Student: One arginine stands out in this site on the target, a polyketide cyclase from Actinomycetes, because its neighbours are mostly nonpolar. Here are the sequences.

Target: MTLASLQDRLDHLDLVARLGACLDEHRFDDLRALFTDDATVATPGGTADGVDAVVAQATRNHQGYAHLQHRLTDVLVELAGDTGAMRANLAARFATADLETVLELGAVYRLATRRTAGGWRLARLEIVPLWRVGAAPVPVVA

Starting minibinder: MIIVFEMDDPREMIELKREYEETIERLEREIAETGSDEERAELEERLRDYREALEAVIEALNEGLL

Backbone model:
């Protein structure tokens, strides 16, 4: 393993940590520095296409919680020249300011990266949800 | 008629989303093919209900993910 490839691996781990911190600290506009302009975020609920849509979705999905912790662990990094791939486990816990609502989530993150003039950035995030604690009201058509 | 249930299993929500999407596609075809104003009105009401339900399932699936 070369010194340059070690730096690339550290940069990838930094991307994952910065992603969680931006979300947890309500620094949603800062996500623009972590994603490519054409980045996508895909969930079973749909795809945010382009960095503006990614920021808007992240804001919508997180701004209602006063306390957030994204725990992204078990990160595997694969590098191939100017592209990379990662997978991580998410265990997250969110709460409202009055602590009356608590949501816990488990998921797998699958990430693709590209080297840009400004450094490594996320080009794609796929989220595979596994479990949640905190029931959601779901309408059923009778 | 929409009835609200409490769900906490993403797999059940994903299956509902798929079922609603398939039902919406079927209703859209039936609306396009019907020659009856009465039948069309009934189908459009059902379509509206399924679209509303689909939007809510999508919102539940995306909550807190990113």
């Amino acid at each position: 393993m070369t010194l340059a490839s070690l730096q690339d691996r550290l940069d990838h781990l930094d991307l994952v940590a910065r992603l969680g911190a931006c979300l947890d600290e309500h620094r949603f506009d800062d996500l623009r520095a972590l994603f490519t302009d054409d980045a996508t975020v895909a969930t079973p609920g749909g795809t945010a296409d382009g960095v503006d849509a990614v920021v808007a979705q992240a804001t919508r999905n997180h701004q209602g919680y006063a306390h957030l912790q994204h725990r992204l662990t078990d990160v595997l990094v694969e590098l191939a020249g100017d592209t990379g791939a990662m997978r991580a486990n998410l265990a997250a816990r969110f709460a409202t300011a009055d602590l009356e609502t608590v949501l816990e989530l488990g998921a797998v993150y699958r990430l693709a990266t590209r080297r840009t003039a400004g450094g490594w950035r996320l080009a794609r995030l796929e989220i595979v949800p596994l479990w949640r604690v905190g029931a959601a009201p779901v309408p059923v058509v009778a | 008629m929409i009835i609200v249930f409490e769900m906490d299993d993403p797999r059940e929500m994903i299956e509902l989303k798929r079922e609603y999407e398939e039902t919406i596609e079927r209703l859209e075809r039936e609306i396009a093919e019907t020659g009856s104003d009465e039948e069309r009105a009934e189908l459009e009401e059902r379509l509206r209900d399924y679209r509303e339900a689909l939007e809510a399932v999508i919102e539940a699936l995306n909550e807190g993910l990113l």

Tutor: That is the target's R132. The binder's opening strand pairs with the target's A136 to A142 stretch, its two helices lie alongside, and its tail reaches into a pocket. Every structure and outcome here is a computed prediction, with no assay behind it. Swaps always name binder residues, and each round is compared with the parent, the best design so far.

Student: Do Y20L and L66H push affinity up or down?

Tutor: Far down, by prediction, and no reliable pose emerges. In the parent, Y20 on the first helix hydrogen-bonds to the backbone of target P139, which a leucine side chain cannot do. The tail's L66 sits among target L23, V41, A58 and L125, probably too greasy a setting for histidine. Either swap could be responsible.

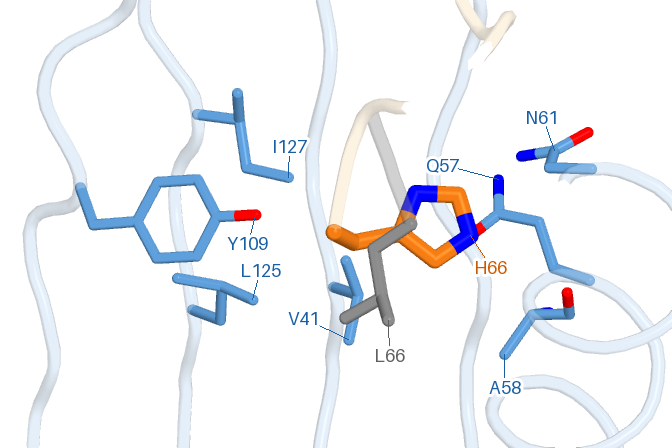
L66H near target V41, A58 and L125, with the old side chain gray, the new one orange and target residues blue. These views use one predicted model apiece and draw its polar contacts as dashes; a bond that most other predictions lack is treated as absent in the text.

Student: Are M1A, K17P and L65Y deleterious to binding?

Tutor: Yes, severely in the model, which cannot place this variant with confidence. M1 normally touches target A142, K17 bonds to the backbone of target P44, and L65 rests against target T43 and I127. Proline removes that side-chain bond and may distort the first helix, while tyrosine may crowd the tail.

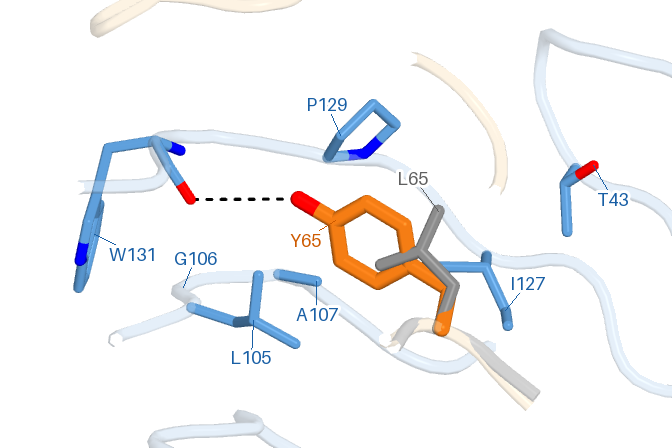
L65Y with target T43, I127 and P129.

Student: My supervisor wants to know: is the K17Y, A53V, E63T version a better binder than the parent?

Tutor: No, it is predicted to be much poorer, with an uncertain pose. The swaps alter K17 at target P44, A53 on the second helix against target P139, and the tail's E63, which bonds to target Y65 and forms a salt bridge with R132. Threonine has no charge for that bridge, though this is only one possible cause.

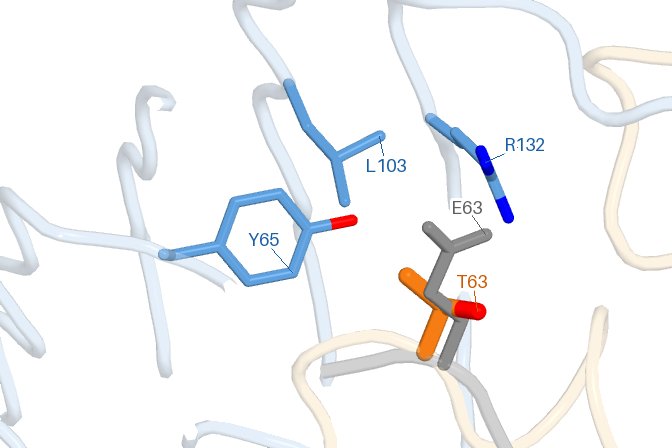
E63T with target Y65, L103 and R132.

Student: Claim: E6V, K17R and E63D make a better binder. Agree or disagree?

Tutor: Disagree; predicted binding is about equal, so the parent stays. V6 on the strand gains contact with target P137, and R17 keeps the bond to P44. The shorter D63 still bonds to target Y65 but loses L103 and the salt bridge. Gains and losses may cancel.

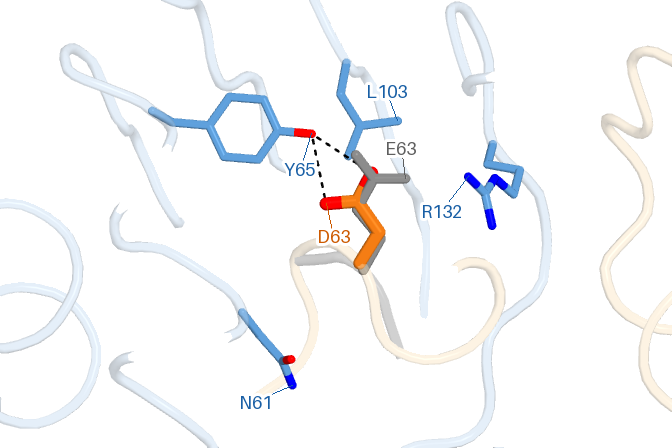
E63D with target Y65, L103 and R132.

Student: Do L16M, Y20R and A60V damage the interface?

Tutor: Yes, binding likely suffers. M16 and V60, one on each helix, now touch target V138, and R20 preserves the bond to P139. However, binder M7 loses its backbone bond to target A136, and binder A53 leaves P139. The new packing may come at the expense of the existing fit.

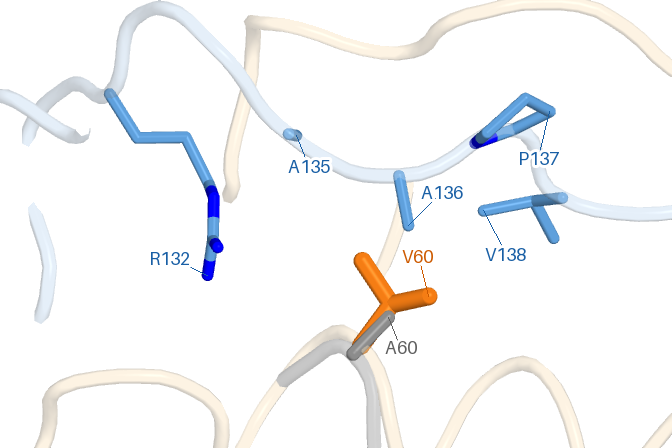
A60V with target R132, P137 and V138.

Student: Which way do A56G and E63D move affinity?

Tutor: Up, in the prediction, making this the new parent. G56 on the second helix gives up most of its contact with target P139. D63 now both bonds to target Y65 and bridges to R132, while binder M13 reaches target V138 and binder G64 gains a backbone bond to target N61. Perhaps the helix settles differently, but neither swap is tested alone.

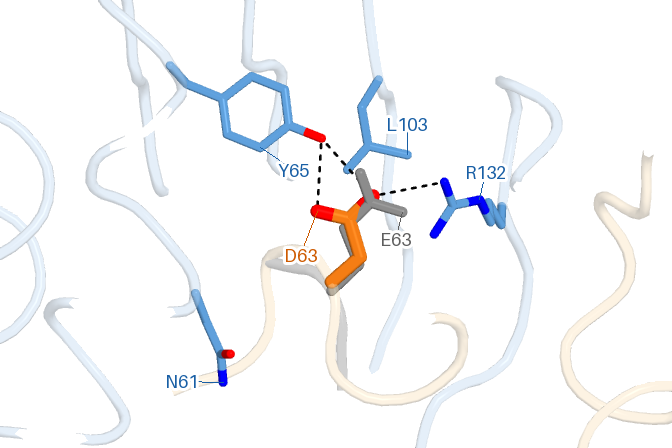
E63D with target N61, Y65 and R132.

Student: Are E6S and P10R harmful?

Tutor: Yes, the model finds them deleterious. S6 only grazes target A135, which E6 touches. P10, early in the first helix, nestles against target P129, W131 and R132, whereas R10 keeps only P129. Binder K17 also loses target P44. A compact ring plausibly suits this spot better than a long positive side chain near R132.

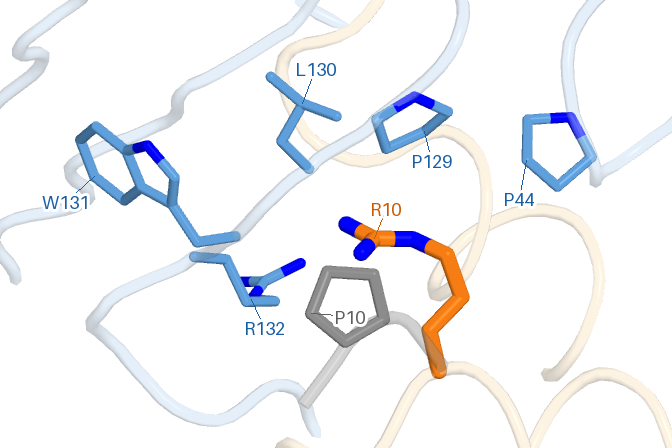
P10R with target P129, W131 and R132.

Student: Does the E6R, N62G, L65K version outdo the parent?

Tutor: No, it is computed to be far poorer, without a trustworthy pose. Besides changing the residue beside target A135, it removes the side chain of N62, which ends the second helix and bonds to target T43. It also puts a charge where L65 meets target I127. Those tail changes look costly, but the effects cannot be separated.

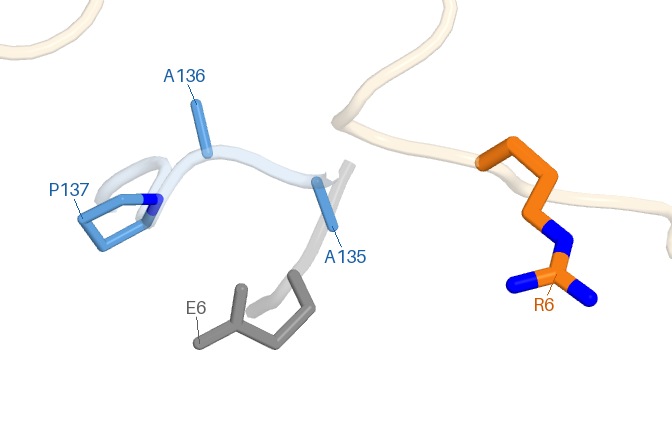
E6R, with the variant laid onto the earlier design's pose, beside target A135, A136 and P137.

Student: Suppose I claim that D49S, V57Y and A60V improve binding.

Tutor: I disagree; predicted binding is much worse. All lie on the second helix. S49 still touches target V141, V60 meets A136, and Y57 goes beyond valine's glancing contact to press on V138 and bond to the P139 backbone. Binder M13 loses V138, perhaps displaced by the ring, but the contacts hardly explain so large a fall.

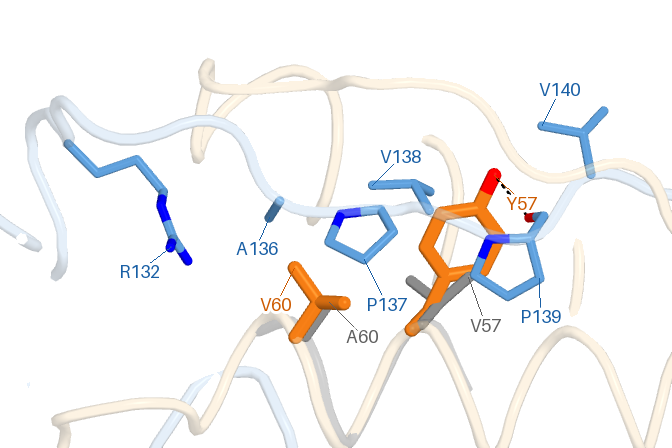
A60V and V57Y with target A136, V138 and P139.

Student: Does the interface suffer with A53L, I58K and D63N?

Tutor: Yes, binding is expected to weaken. L53 adds target V140 to its P139 contact, and K58, further along that helix, stays against target G45. N63 hydrogen-bonds to target Y65 and R132 but cannot form a salt bridge, and binder G64 loses its bond to target N61. The missing charge may matter, as may the extra bulk at 53.

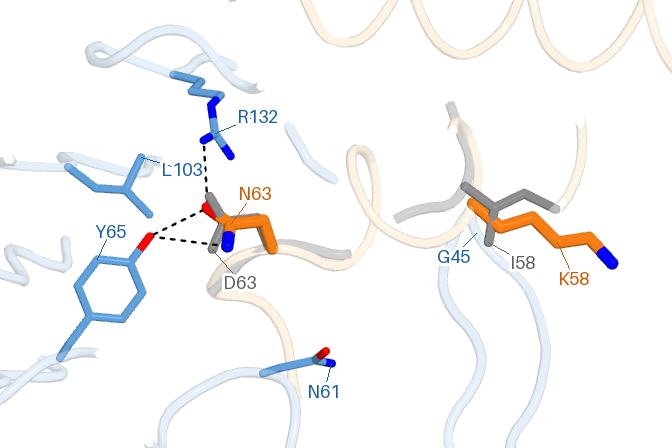
D63N and I58K with target G45, Y65 and R132.

Student: Up or down for D8T and N62D?

Tutor: Down, the model says. T8, in the loop after the strand, touches target A135 as before. D62 keeps the bond to target T43 and adds one to the G45 backbone, so lost contacts are not the explanation. Partly burying a charge might cost more than the new bond repays.

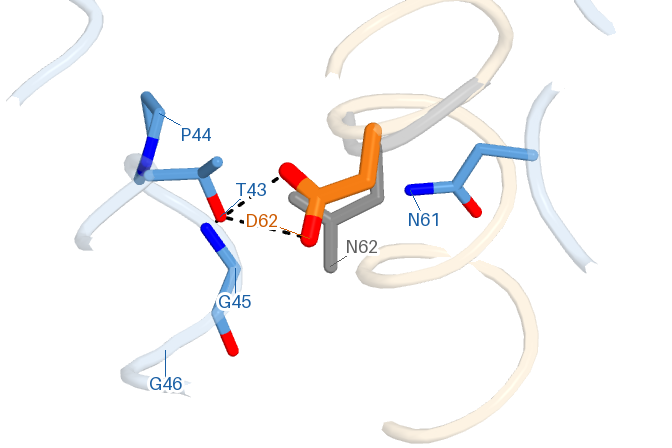
N62D with target T43, G45 and N61.

Student: Are V4Y, R26E and L61I deleterious?

Tutor: No, they are predicted to be advantageous, and all three pass into the parent. On the strand, V4 touches only target P137, while Y4 spreads across P137, V138 and P139. I61 on the second helix keeps leucine's contact with target P44, and position 26 on the first stays clear of the target. Aromatic rings pack well against prolines, so Y4 is a plausible, unproven source of the gain.

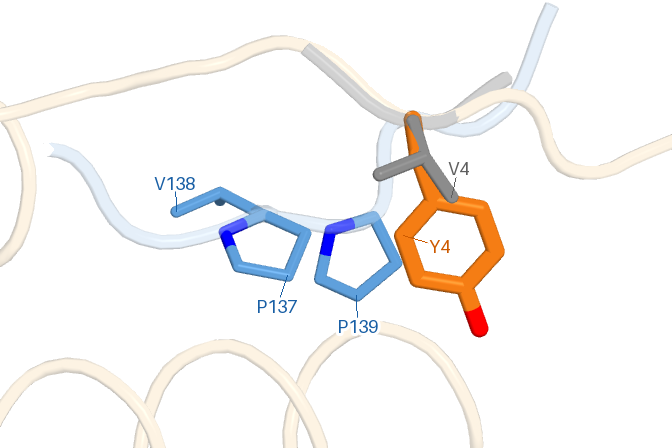
V4Y with target P137, V138 and P139.

Student: Is the I2T, Y50F, N62H version the better binder?

Tutor: No, it is modelled as poorer. T2 on the strand still touches target P139, F50 on the second helix still touches V141, and H62 keeps the T43 bond while adding packing on T43 and G45. The contacts offer no clear reason, though threonine gives P139 less nonpolar surface than isoleucine does.

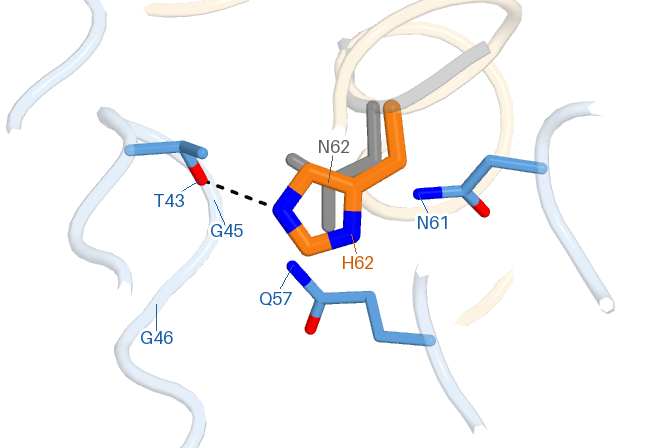
N62H with target T43, G45 and N61.

Student: Claim: F5V with L66F binds better. Do you agree?

Tutor: No, it is predicted to bind worse. V5 keeps the strand's backbone bond to target V138 and its packing on V140. F66 reaches more of the pocket, including target L19, F35 and I127, but binder M7 loses its bond to target A136. The larger ring may shift the binder, straining the strand pairing.

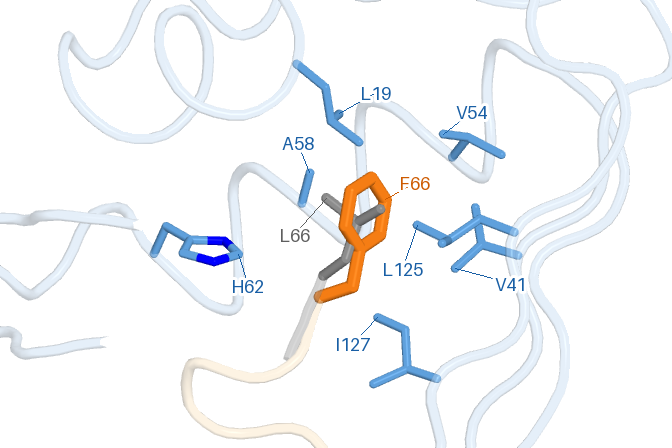
L66F with target L19, V41, L125 and I127.

Student: Can you tell me whether I3V, F5Q and L65G hurt the interface?

Tutor: They likely do weaken binding. V3 and Q5 retain their backbone bonds to target V140 and V138, but G65 has no side chain to cover target T43 and I127. That bare patch and a floppier tail are reasonable suspects, along with a polar glutamine against V140.

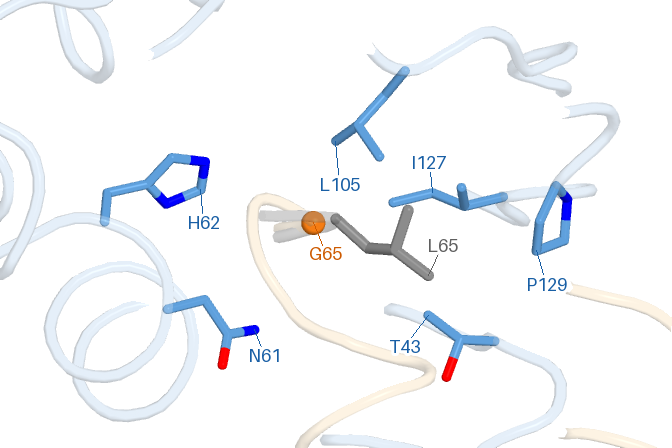
L65G with target T43, N61 and I127.

Student: Do Y20E, Y50K and G64A raise or lower affinity?

Tutor: They lower predicted affinity sharply. E20 loses the bond to target P139, since a carboxylate cannot donate to a backbone carbonyl. K50 brings a charge beside target V141. In the tail, A64 touches target F94 but loses glycine's backbone bonds to target N61 and H62, perhaps because alanine fits that turn less readily.

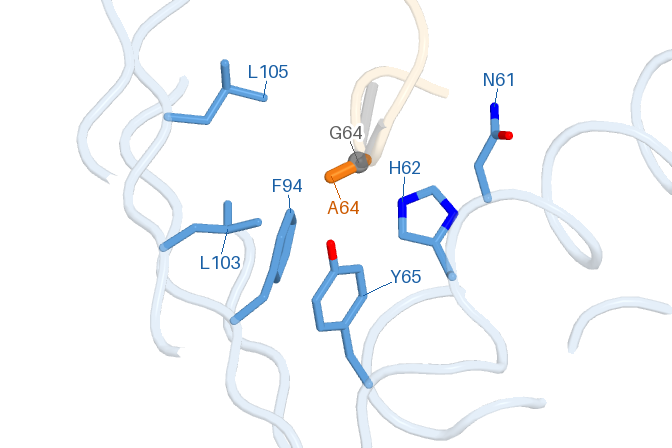
G64A with target N61, H62 and F94.

Student: Are F5V, T34S and A60V bad for binding?

Tutor: No, the prediction is favorable, and this becomes the parent. V5 keeps phenylalanine's contacts with target V138 and V140, and binder I3 now packs on V140 too. V60 meets V138, which alanine only brushes, while S34 sits in a loop away from the target. Snugger nonpolar packing may explain it, but F5V and A60V each appear in poorer variants, so any benefit seems to depend on their company.

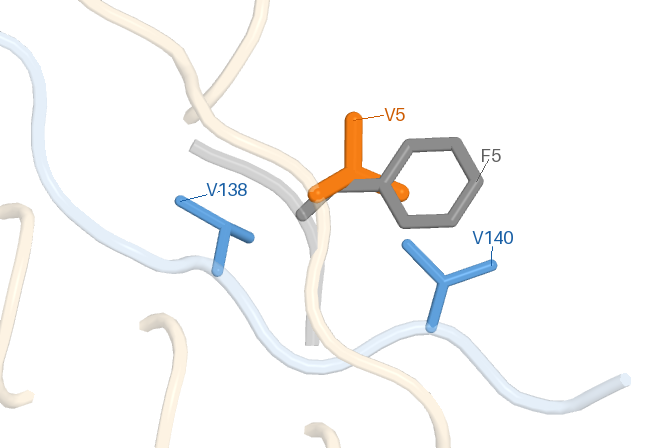
F5V with target V138 and V140.

Student: Is the Y4I, E6F, Y50V version better than the parent?

Tutor: No, its computed binding is poorer, so the parent stays. I4 keeps target P137 and P139, F6 gains packing along A135 to P137, and V50 still touches V141. Yet binder Y20 moves its bond from target P139 to V141, and binder V57 leaves V138. The smaller residue at 50 may let the helices slip.

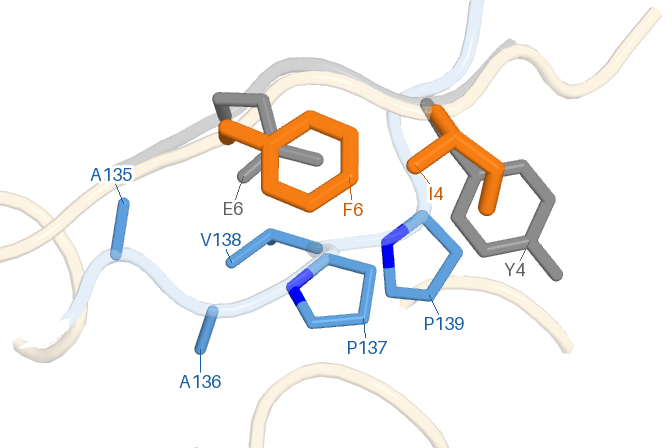
Y4I and E6F with target A135, P137 and P139.

Student: Which design is best overall, and what does this target want?

Tutor: The one carrying V4Y, F5V, R26E, T34S, A56G, A60V, L61I and E63D. It has a confidently modelled interface and is predicted to bind far better than the start.

Final design: MIIYVEMDDPREMIELKREYEETIEELEREIAESGSDEERAELEERLRDYREALEGVIEVINDGLL

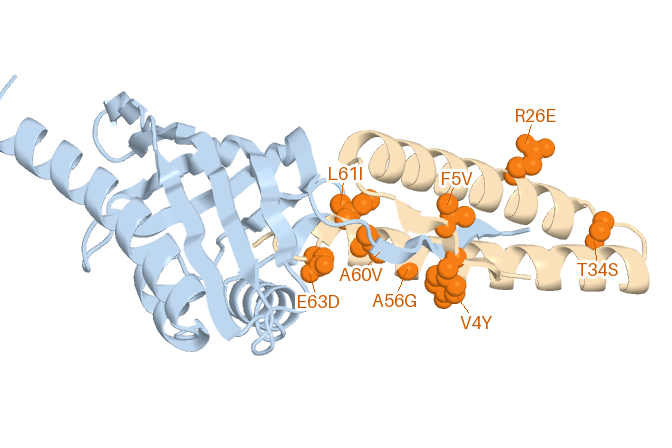
The whole final complex, with the target pale blue, the binder pale orange and side chains that differ from the start as orange spheres.

Tutor: Because swaps come in groups, single-position lessons are inferences. The predictions favor a strand whose residues 1, 3, 5 and 7 pair by their backbones with target A142, V140, V138 and A136, with tyrosine at 4 over the target's prolines. On the helices, they favor compact P10 against target W131, hydrogen-bond donors at 17 and 20 for the P44 and P139 backbones, and modest nonpolar side chains at 53, 57, 60 and 61.

Toward the tail, they favor neutral N62 at target T43, an acid at 63 for target R132 and Y65, glycine at 64, and leucines at 65 and 66 for the nonpolar pocket. They argue against proline in the middle of the first helix, charges on nonpolar patches, and bulk added merely to touch more of the target, since extra contacts often accompany poorer predicted binding.